The target is a galactose-specific C-type lectin from the Culex pipiens complex.

Target sequence: MTQTWQNSRESQNANWFKAVEHCHSLGMQLVTIESKAKNDEVATFINTTESYNKYNYWIGGSDLAQKFSFKWLATGKPFEYTNWSANEPNNANNNEDCVHIVHQPQLRQFWTWNDHRCSKELDFLCENIASPVSGDSSEIKFFK

Starting binder sequence: MKITKEELKMIDSLPPEKSKKLKEIVEKALEQAKNPDDEEDVRVMLNTIVGMSPKNQTLLIKFLQSR

The two are predicted to dock like this:
């Protein structure tokens, strides 16, 4: 497996901040999704894991720093590719600042994104940290 | 809404630069809170961050102040 996905399905739910820390404790990061191809990879991973029949997972995006300006924690970059569910992000109570990926076919949500309260405890997805552009194998080992 | 004495003690347990930045983040968030649920969200954030590793604290504080 060239991409290692670490999941929480066997350990616990977590608020968004704990999910960040848990991924980092494994030398990983909350998933970033900067393309449709990446979104499809995430969907496939969840779909093919027998223990993964749950509907929503934290991913590494948030507008906590500045309302309505969603950024990926891992890169600091603003969202360009998005896959929001219909009418999302809705910010219904001005307090839904963290992003999760959902699969709810009855609502026509097929691995699309919603915003939610960061304090909510959800499952989450970790991914391996990509090497820096100028990094080599020794730099990768030190990031752990 | 204001940082409690207990919360100030938790924040002050961090190195001075982190403590100052985290206090600013929490004070701003509590000032914007409109109901007890918003306040609880801020307190969950605070309690989680103070328990993190130093590296993760730095990462999240930087992200939260990135405008």
């Amino acid at each position: 497996m060239t991409q290692t996905w670490q999941n929480s399905r066997e350990s616990q739910n977590a608020n968004w901040f704990k999910a960040v820390e848990h991924c980092h404790s494994l030398g990983m990061q909350l998933v970033t999704i900067e393309s449709k191809a990446k979104n499809d990879e995430v969907a496939t991973f969840i779909n093919t894991t027998e223990s993964y029949n749950k509907y929503n997972y934290w991913i590494g995006g948030s507008d906590l720093a500045q309302k309505f300006s969603f950024k990926w924690l891992a890169t600091g970059k603003p969202f360009e590719y998005t896959n929001w569910s219909a009418n999302e992000p809705n910010n219904a109570n001005n307090n839904e600042d963290c992003v999760h990926i959902v699969h709810q076919p009855q609502l026509r949500q097929f691995w699309t994104w919603n915003d939610h309260r960061c304090s909510k405890e959800l499952d989450f997805l970790c991914e391996n940290i990509a090497s820096p552009v100028s990094g080599d194998s020794s730099e990768i080992k030190f990031f752990k | 809404m204001k940082i409690t004495k207990e919360e100030l003690k938790m924040i002050d347990s961090l190195p001075p630069e982190k403590s100052k930045k985290l206090k600013e983040i929490v004070e701003k968030a509590l000032e914007q809170a409109k109901n007890p649920d918003d306040e609880e969200d801020v307190r969950v954030m605070l309690n989680t961050i103070v328990g993190m590793s130093p590296k993760n604290q730095t990462l999240l504080i930087k992200f939260l102040q990135s405008r």

All structures and binding effects described here were predicted by computation, and none was measured in a laboratory.

## Round 1

Lys34→Met, Asp37→Arg and Asn56→Leu were together predicted to be strongly deleterious, leaving no reliable binding pose. The binder's loop residue Lys34 and helix 3 residue Asp37 had only grazed target Asn94 and Arg117, whereas Asn56, in helix 4, had hydrogen-bonded to target His24. Leucine cannot make that bond, and arginine might repel Arg117, but neither effect was isolated.

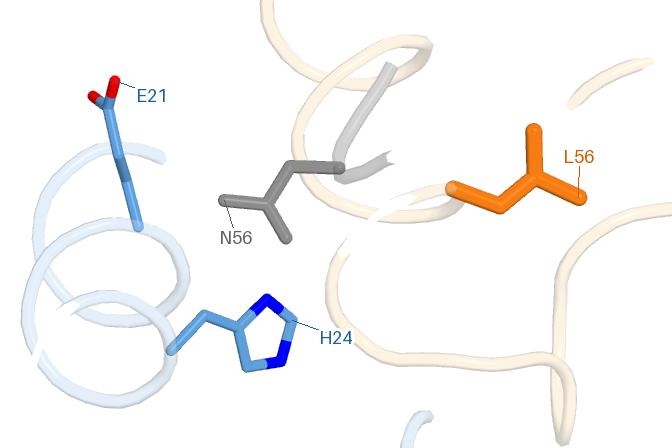
Asn56→Leu beside target Glu21 and His24, with the old side chain gray, the new one orange and target residues blue. Only one of the repeated predictions is pictured each time, with dashes for its possible hydrogen bonds; the text counts only contacts that most of the models share.

## Round 2

The calculation strongly disfavored Asp37→Gly, Asp41→Asn and Met52→Asp, finding no dependable pose. In helix 3, Asp41 had formed a salt bridge with target Arg117, which uncharged asparagine cannot keep, and glycine may have weakened the helix. Met52, in the following loop, had rested against target Phe17 and Glu21, an unwelcoming place for an acid. Any of these could have contributed.

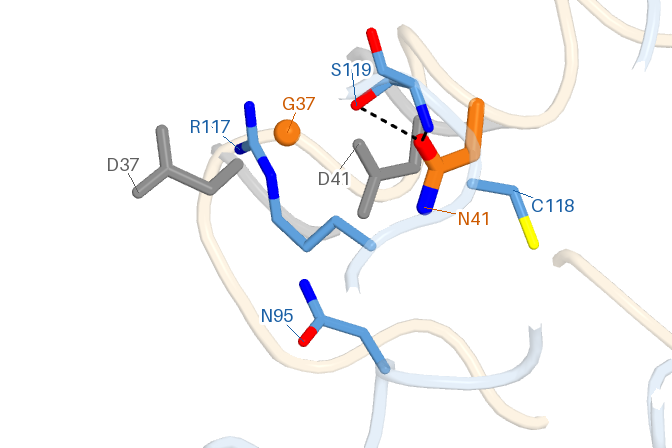
Asp41→Asn and Asp37→Gly with target Asn95, Arg117, Cys118 and Ser119.

## Round 3

Thr4→Ile, Lys5→Glu and Ser66→Gly were predicted to be neutral and were not kept. The first two lay near the binder's N-terminus, with no stable target contact before or after. In the C-terminal loop, glycine gave up Ser66's hydrogen bond to target Lys71, suggesting that this bond mattered little.

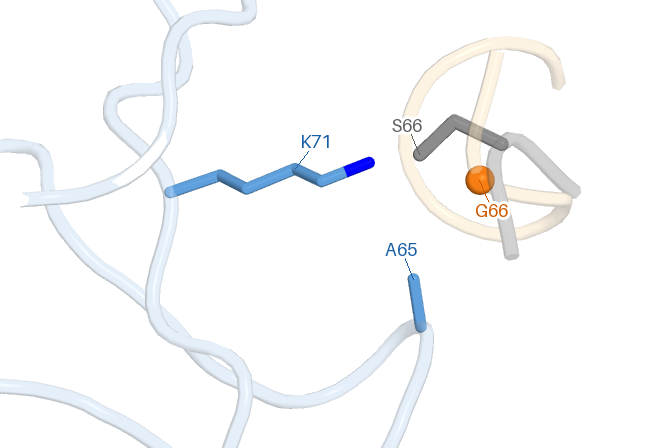
Ser66→Gly near target Ala65 and Lys71.

## Round 4

Leu59→Asp, in helix 4, was disfavored by the calculation. Leucine had packed against target Leu73, while aspartate found no lasting partner. The binder also lost Leu60's contact with Leu73 and Thr48's hydrogen bond to target Asn15. A charge, costly to strip of water, probably suited this hydrophobic patch poorly.

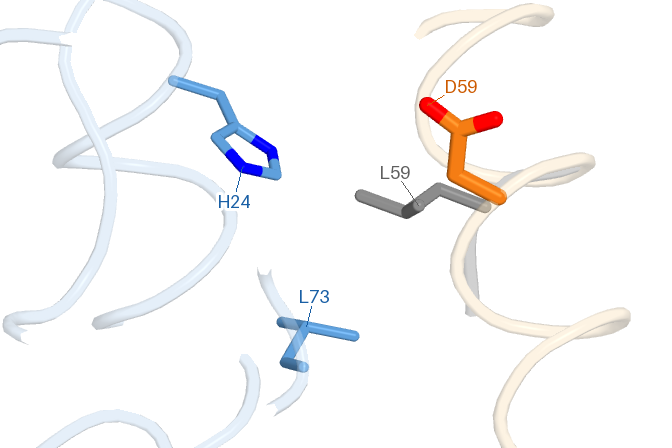
Leu59→Asp with target His24 and Leu73.

## Round 5

A strongly deleterious effect was predicted for Met45→Ile, in helix 3. Both side chains packed on target Phe17, which binder Ile49 and Leu60 now reached too, while binder Val44 lost target Asn15. These contacts hardly explain so large a penalty. Flexible methionine may fit the ring better than a side chain that branches next to the backbone.

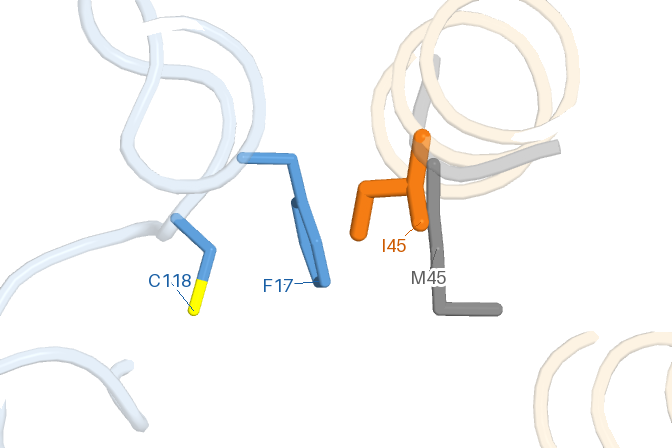
Met45→Ile with target Phe17 and Cys118.

## Round 6

Leu60→Ile, in helix 4, came out neutral in the calculation and was set aside. The side chain moved from target Leu73 to Trp16 and Phe17, and binder Leu59 gained target His24. One hydrophobic contact apparently substituted for another.

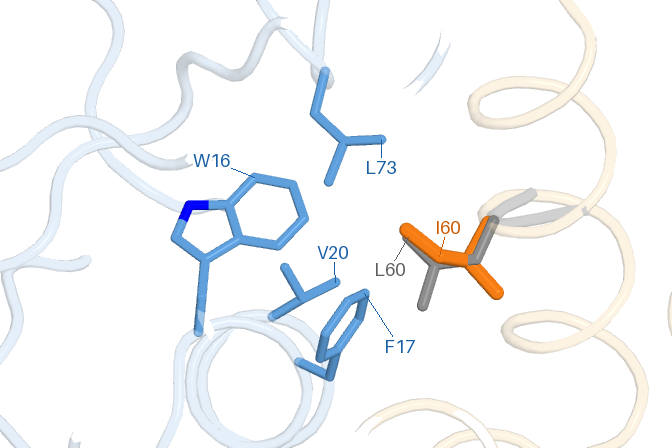
Leu60→Ile among target Trp16, Phe17, Val20 and Leu73.

## Round 7

Asp41→Glu, Asn56→Ala and Phe63→Ala were jointly predicted to be neutral and were not adopted. Glu41 lost the salt bridge to target Arg117 but gained hydrogen bonds to the backbone of Cys118 and Ser119. Ala56 exchanged target His24 for packing on Glu21. In helix 4, Phe63 had covered target Ser62, Lys71 and Leu73, of which alanine retained only Leu73. Binder Leu60 picked up target Trp16 and Val20, so gains may have offset losses.

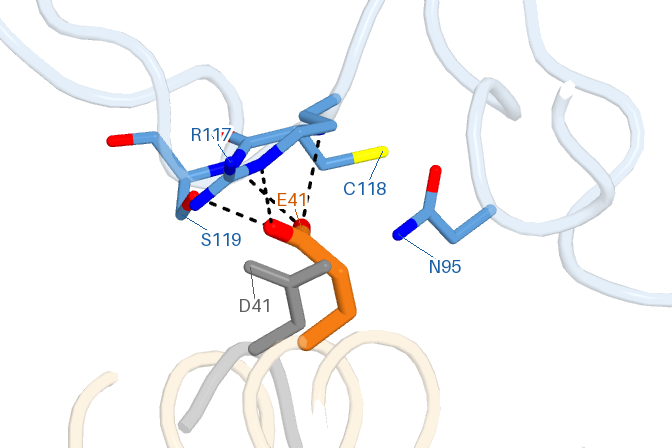
Asp41→Glu with target Asn95, Arg117, Cys118 and Ser119.

## Round 8

The calculation favored Leu64→Ile, in the binder's helix 4, and this became the best design so far. Both side chains packed against the target's own Leu64, and binder Leu60 gained target Trp16. Isoleucine may have seated the helix better, although the Trp16 contact had also appeared in neutral rounds and does not settle the cause.

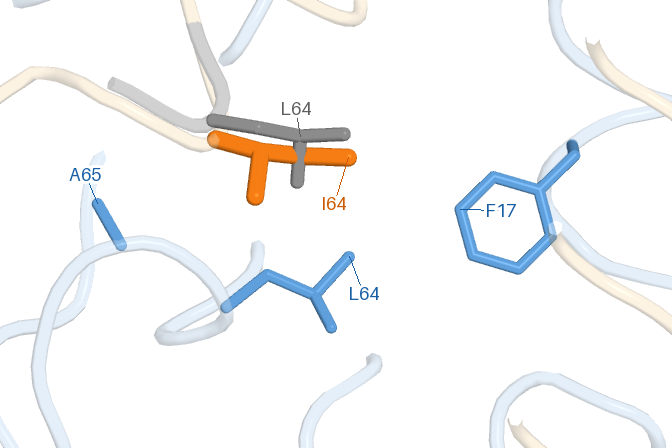
Binder Leu64→Ile with target Phe17, Leu64 and Ala65.

## Round 9

Predicted to be neutral, Asp38→Asn, Leu59→Thr and Ser66→Thr were not carried forward. In helix 3, Asp38 had bonded to target Asn95 and Arg117. Asparagine bonded to the backbone of target Asn93 instead, while binder Asp41 took up Asn95. Thr66 lost the bond to target Lys71. Thr59 only brushed target Leu73, so aspartate's earlier penalty there may have reflected its charge more than lost packing.

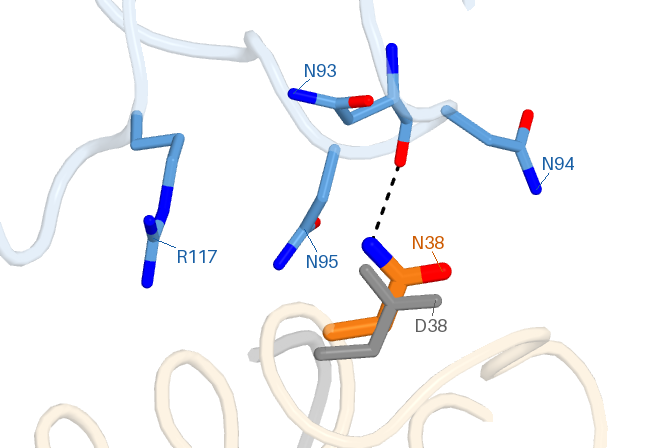
Asp38→Asn with target Asn93, Asn94, Asn95 and Arg117.

## Round 10

Met45→Val, Phe63→Leu and Arg67→Ala were strongly disfavored by the calculation, and no credible pose emerged. The binder's terminal Arg67 had scarcely touched target Lys71, and Phe63 had already been trimmed in a neutral round. Suspicion therefore fell on Val45, branched like isoleucine and replacing the methionine on target Phe17, though it was not tested alone.

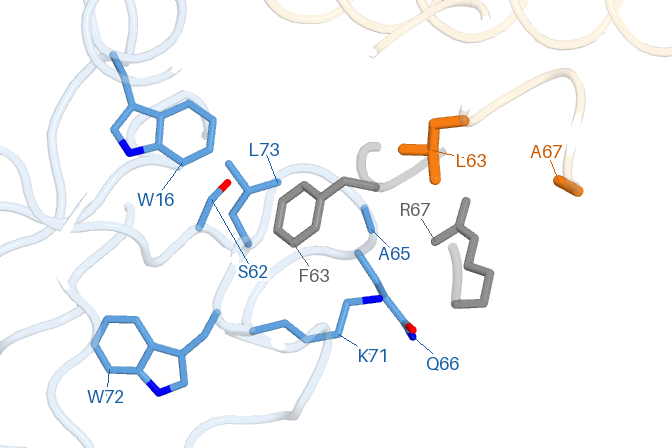
Phe63→Leu and Arg67→Ala, overlaid on the earlier design's pose, near target Ser62, Lys71 and Leu73.

## Round 11

Ala29→Lys, Lys34→Glu and Asp37→Glu were predicted to be beneficial, and joined Ile64 in the best design so far. From helix 2, Lys29 hydrogen-bonded to the backbone of target Leu64, where alanine had made no steady contact. Glu37 formed a salt bridge with target Arg117, which the shorter aspartate had only skimmed. Glu34 stayed marginal beside target Asn94. Longer reach plausibly helped, but the credit belonged to the combination.

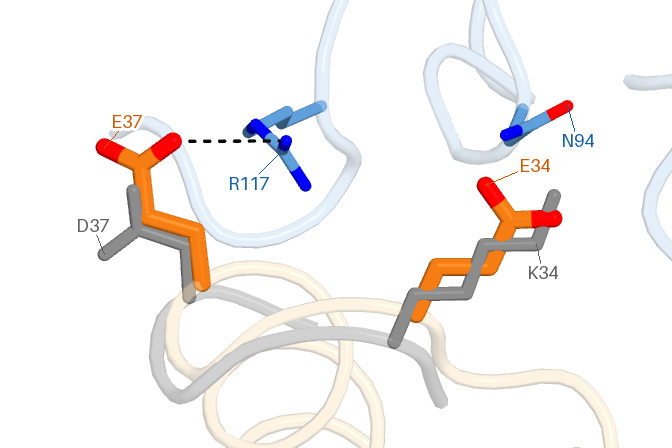
Asp37→Glu and Lys34→Glu with target Asn94 and Arg117.

## Round 12

For Arg67→Glu the prediction was neutral, and arginine was retained. Either residue made only glancing contact with target Lys71. Reversing the charge produced no salt bridge, perhaps because the end of the binder was mobile and exposed to solvent.

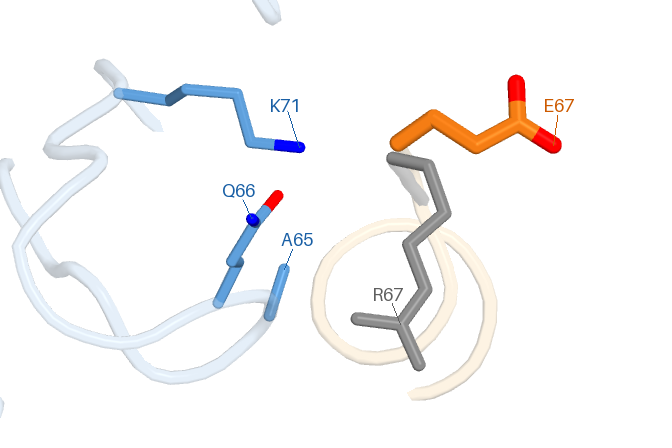
Arg67→Glu near target Ala65, Gln66 and Lys71.

## Round 13

Glu34→Leu, Glu37→Tyr and Asn56→Tyr proved strongly deleterious in the prediction, with no trustworthy pose. Glu34 had contributed little contact, but the other changes removed the acid paired with target Arg117 and the amide now bonded to target Glu21 and His24. As in round 1, a larger residue at binder position 56 may have crowded the site, though other changes again accompanied it.

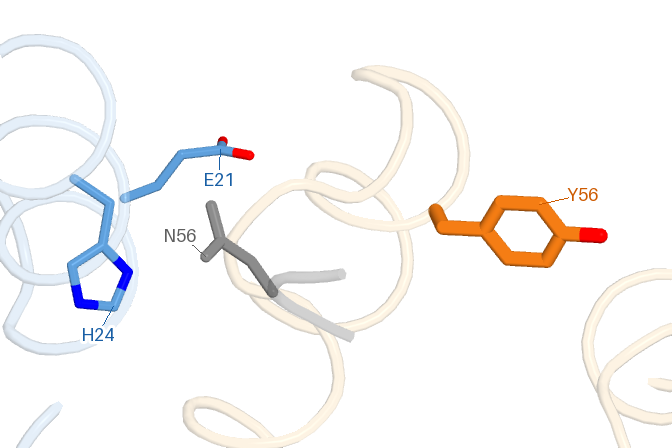
Asn56→Tyr, overlaid on the earlier design's pose, beside target Glu21 and His24.

## Round 14

Met52→Trp, Phe63→Met and Ile64→Leu were strongly disfavored by the calculation. Trp52 added target Val20 and a bond to Phe17's backbone, Met63 lost target Ser62, and the binder's restored Leu64 added target Ala65. Binder Lys29 switched to a salt bridge with target Asp97, while binder Thr48 and Ser53 lost their hydrogen bonds to target Asn15 and Glu21. The large indole may have displaced its neighbors, and undoing the favored isoleucine probably cost something too.

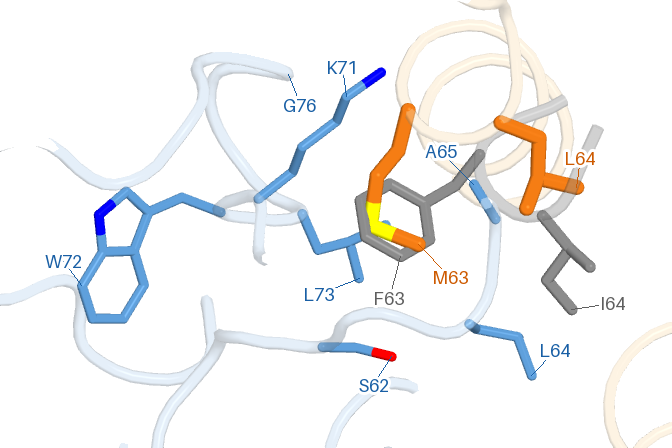
Binder Phe63→Met and Ile64→Leu with target Ser62, Leu64, Ala65, Lys71 and Leu73.

## Round 15

The prediction for Val44→Gln, Met52→Tyr and Arg67→Asn was deleterious. In helix 3, Val44 had packed against target Asn15 and Ser119, which glutamine hardly reached. Asn67 remained peripheral. Like tryptophan, Tyr52 bonded to the backbone of target Phe17, and the same binder Thr48 and Ser53 bonds vanished. The repetition suggested, without proving it, that an aromatic ring there disturbed the surrounding fit.

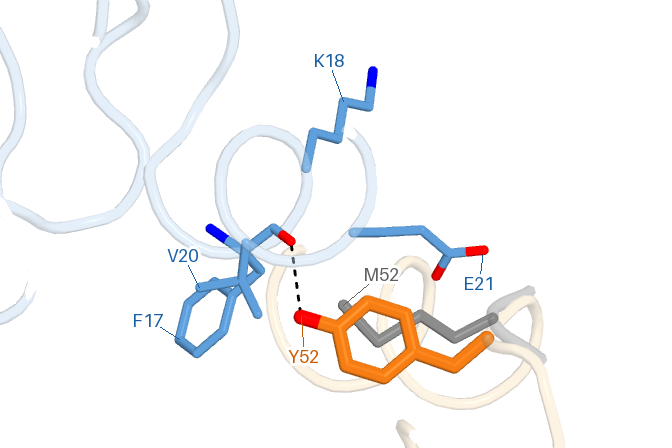
Met52→Tyr with target Phe17, Lys18, Val20 and Glu21.

## Round 16

Glu37→Arg, Asp38→Glu and Asp41→Glu were neutral by the calculation and were not kept. All of these positions lost their salt bridges to target Arg117. However, Glu38 hydrogen-bonded to target Asn94, and Glu41 bonded to Ser119 and the backbone of Cys118. Hydrogen bonds apparently could stand in for charge pairing, which also made Arg37 a less likely sole cause of round 1's result.

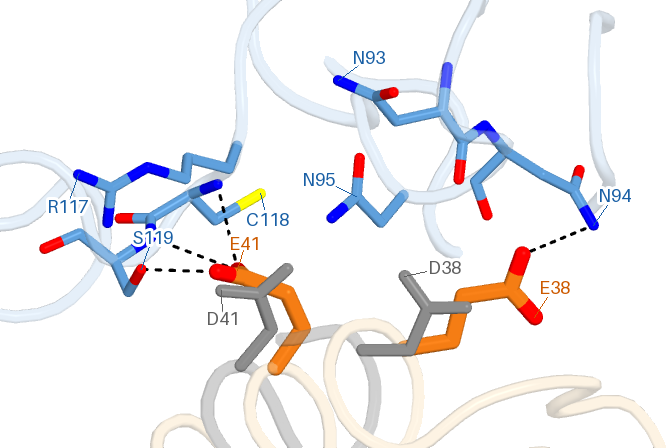
Asp41→Glu and Asp38→Glu with target Asn94, Asn95, Arg117, Cys118 and Ser119.

## Round 17

Gln32→Lys, Asn56→Asp and Leu59→Ile were predicted to be neutral and were left out. Position 32, in the binder's helix 2, stayed clear of the target. Asp56 kept the bond to target His24 but brought a like charge near Glu21, to which binder Ser53 no longer bonded. Ile59 packed on both target Leu73 and His24, possibly compensating.

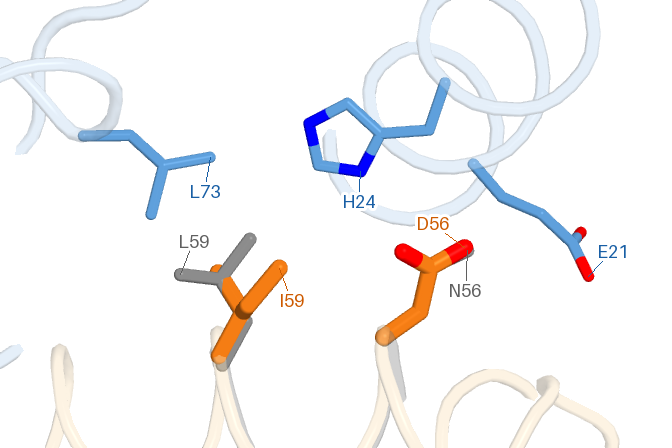
Asn56→Asp and Leu59→Ile with target Glu21, His24 and Leu73.

## The final design and what the predictions favored

The best design overall came from round 11 and carried Ala29→Lys, Lys34→Glu, Asp37→Glu and Leu64→Ile. The calculation favored it over the start and modelled its interface with confidence.

Final binder sequence: MKITKEELKMIDSLPPEKSKKLKEIVEKKLEQAENPEDEEDVRVMLNTIVGMSPKNQTLLIKFIQSR

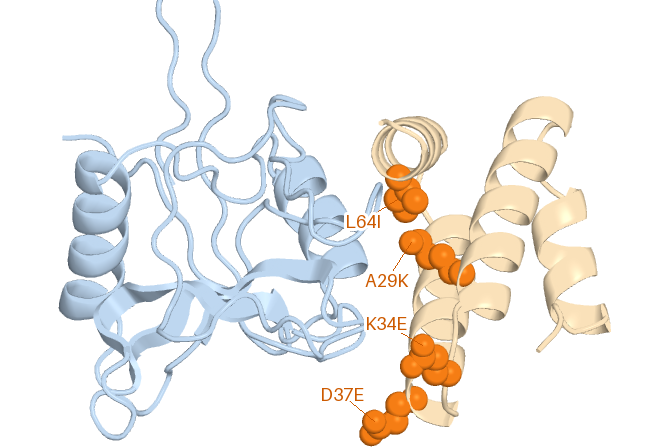
The final complex, with the target pale blue, the binder pale orange and side chains differing from the start as orange spheres.

The predictions favored a hydrophobic center, with binder Met45 and Met52 on target Phe17, Leu59, Leu60 and Phe63 around target Leu73, and Ile64 against target Leu64. Isoleucine was preferred to leucine at binder position 64, while position 60 accepted either.

Around that center, they favored acids at binder positions 37, 38 and 41 facing target Arg117, though other hydrogen bonds could replace the salt bridges. The best design also had Lys29 reaching the target backbone, compact Val44, and small Asn56 beside target His24. Binder Thr48's bond to target Asn15 looked worth protecting, since it disappeared in several disfavored variants. The binder's termini appeared tolerant.

The clearest changes to avoid, each disfavored alone, were isoleucine at binder position 45 and aspartate at 59. Valine at 45, aromatic or acidic residues at 52, and bulky residues at 56 were also suspect, but were disfavored only in combinations.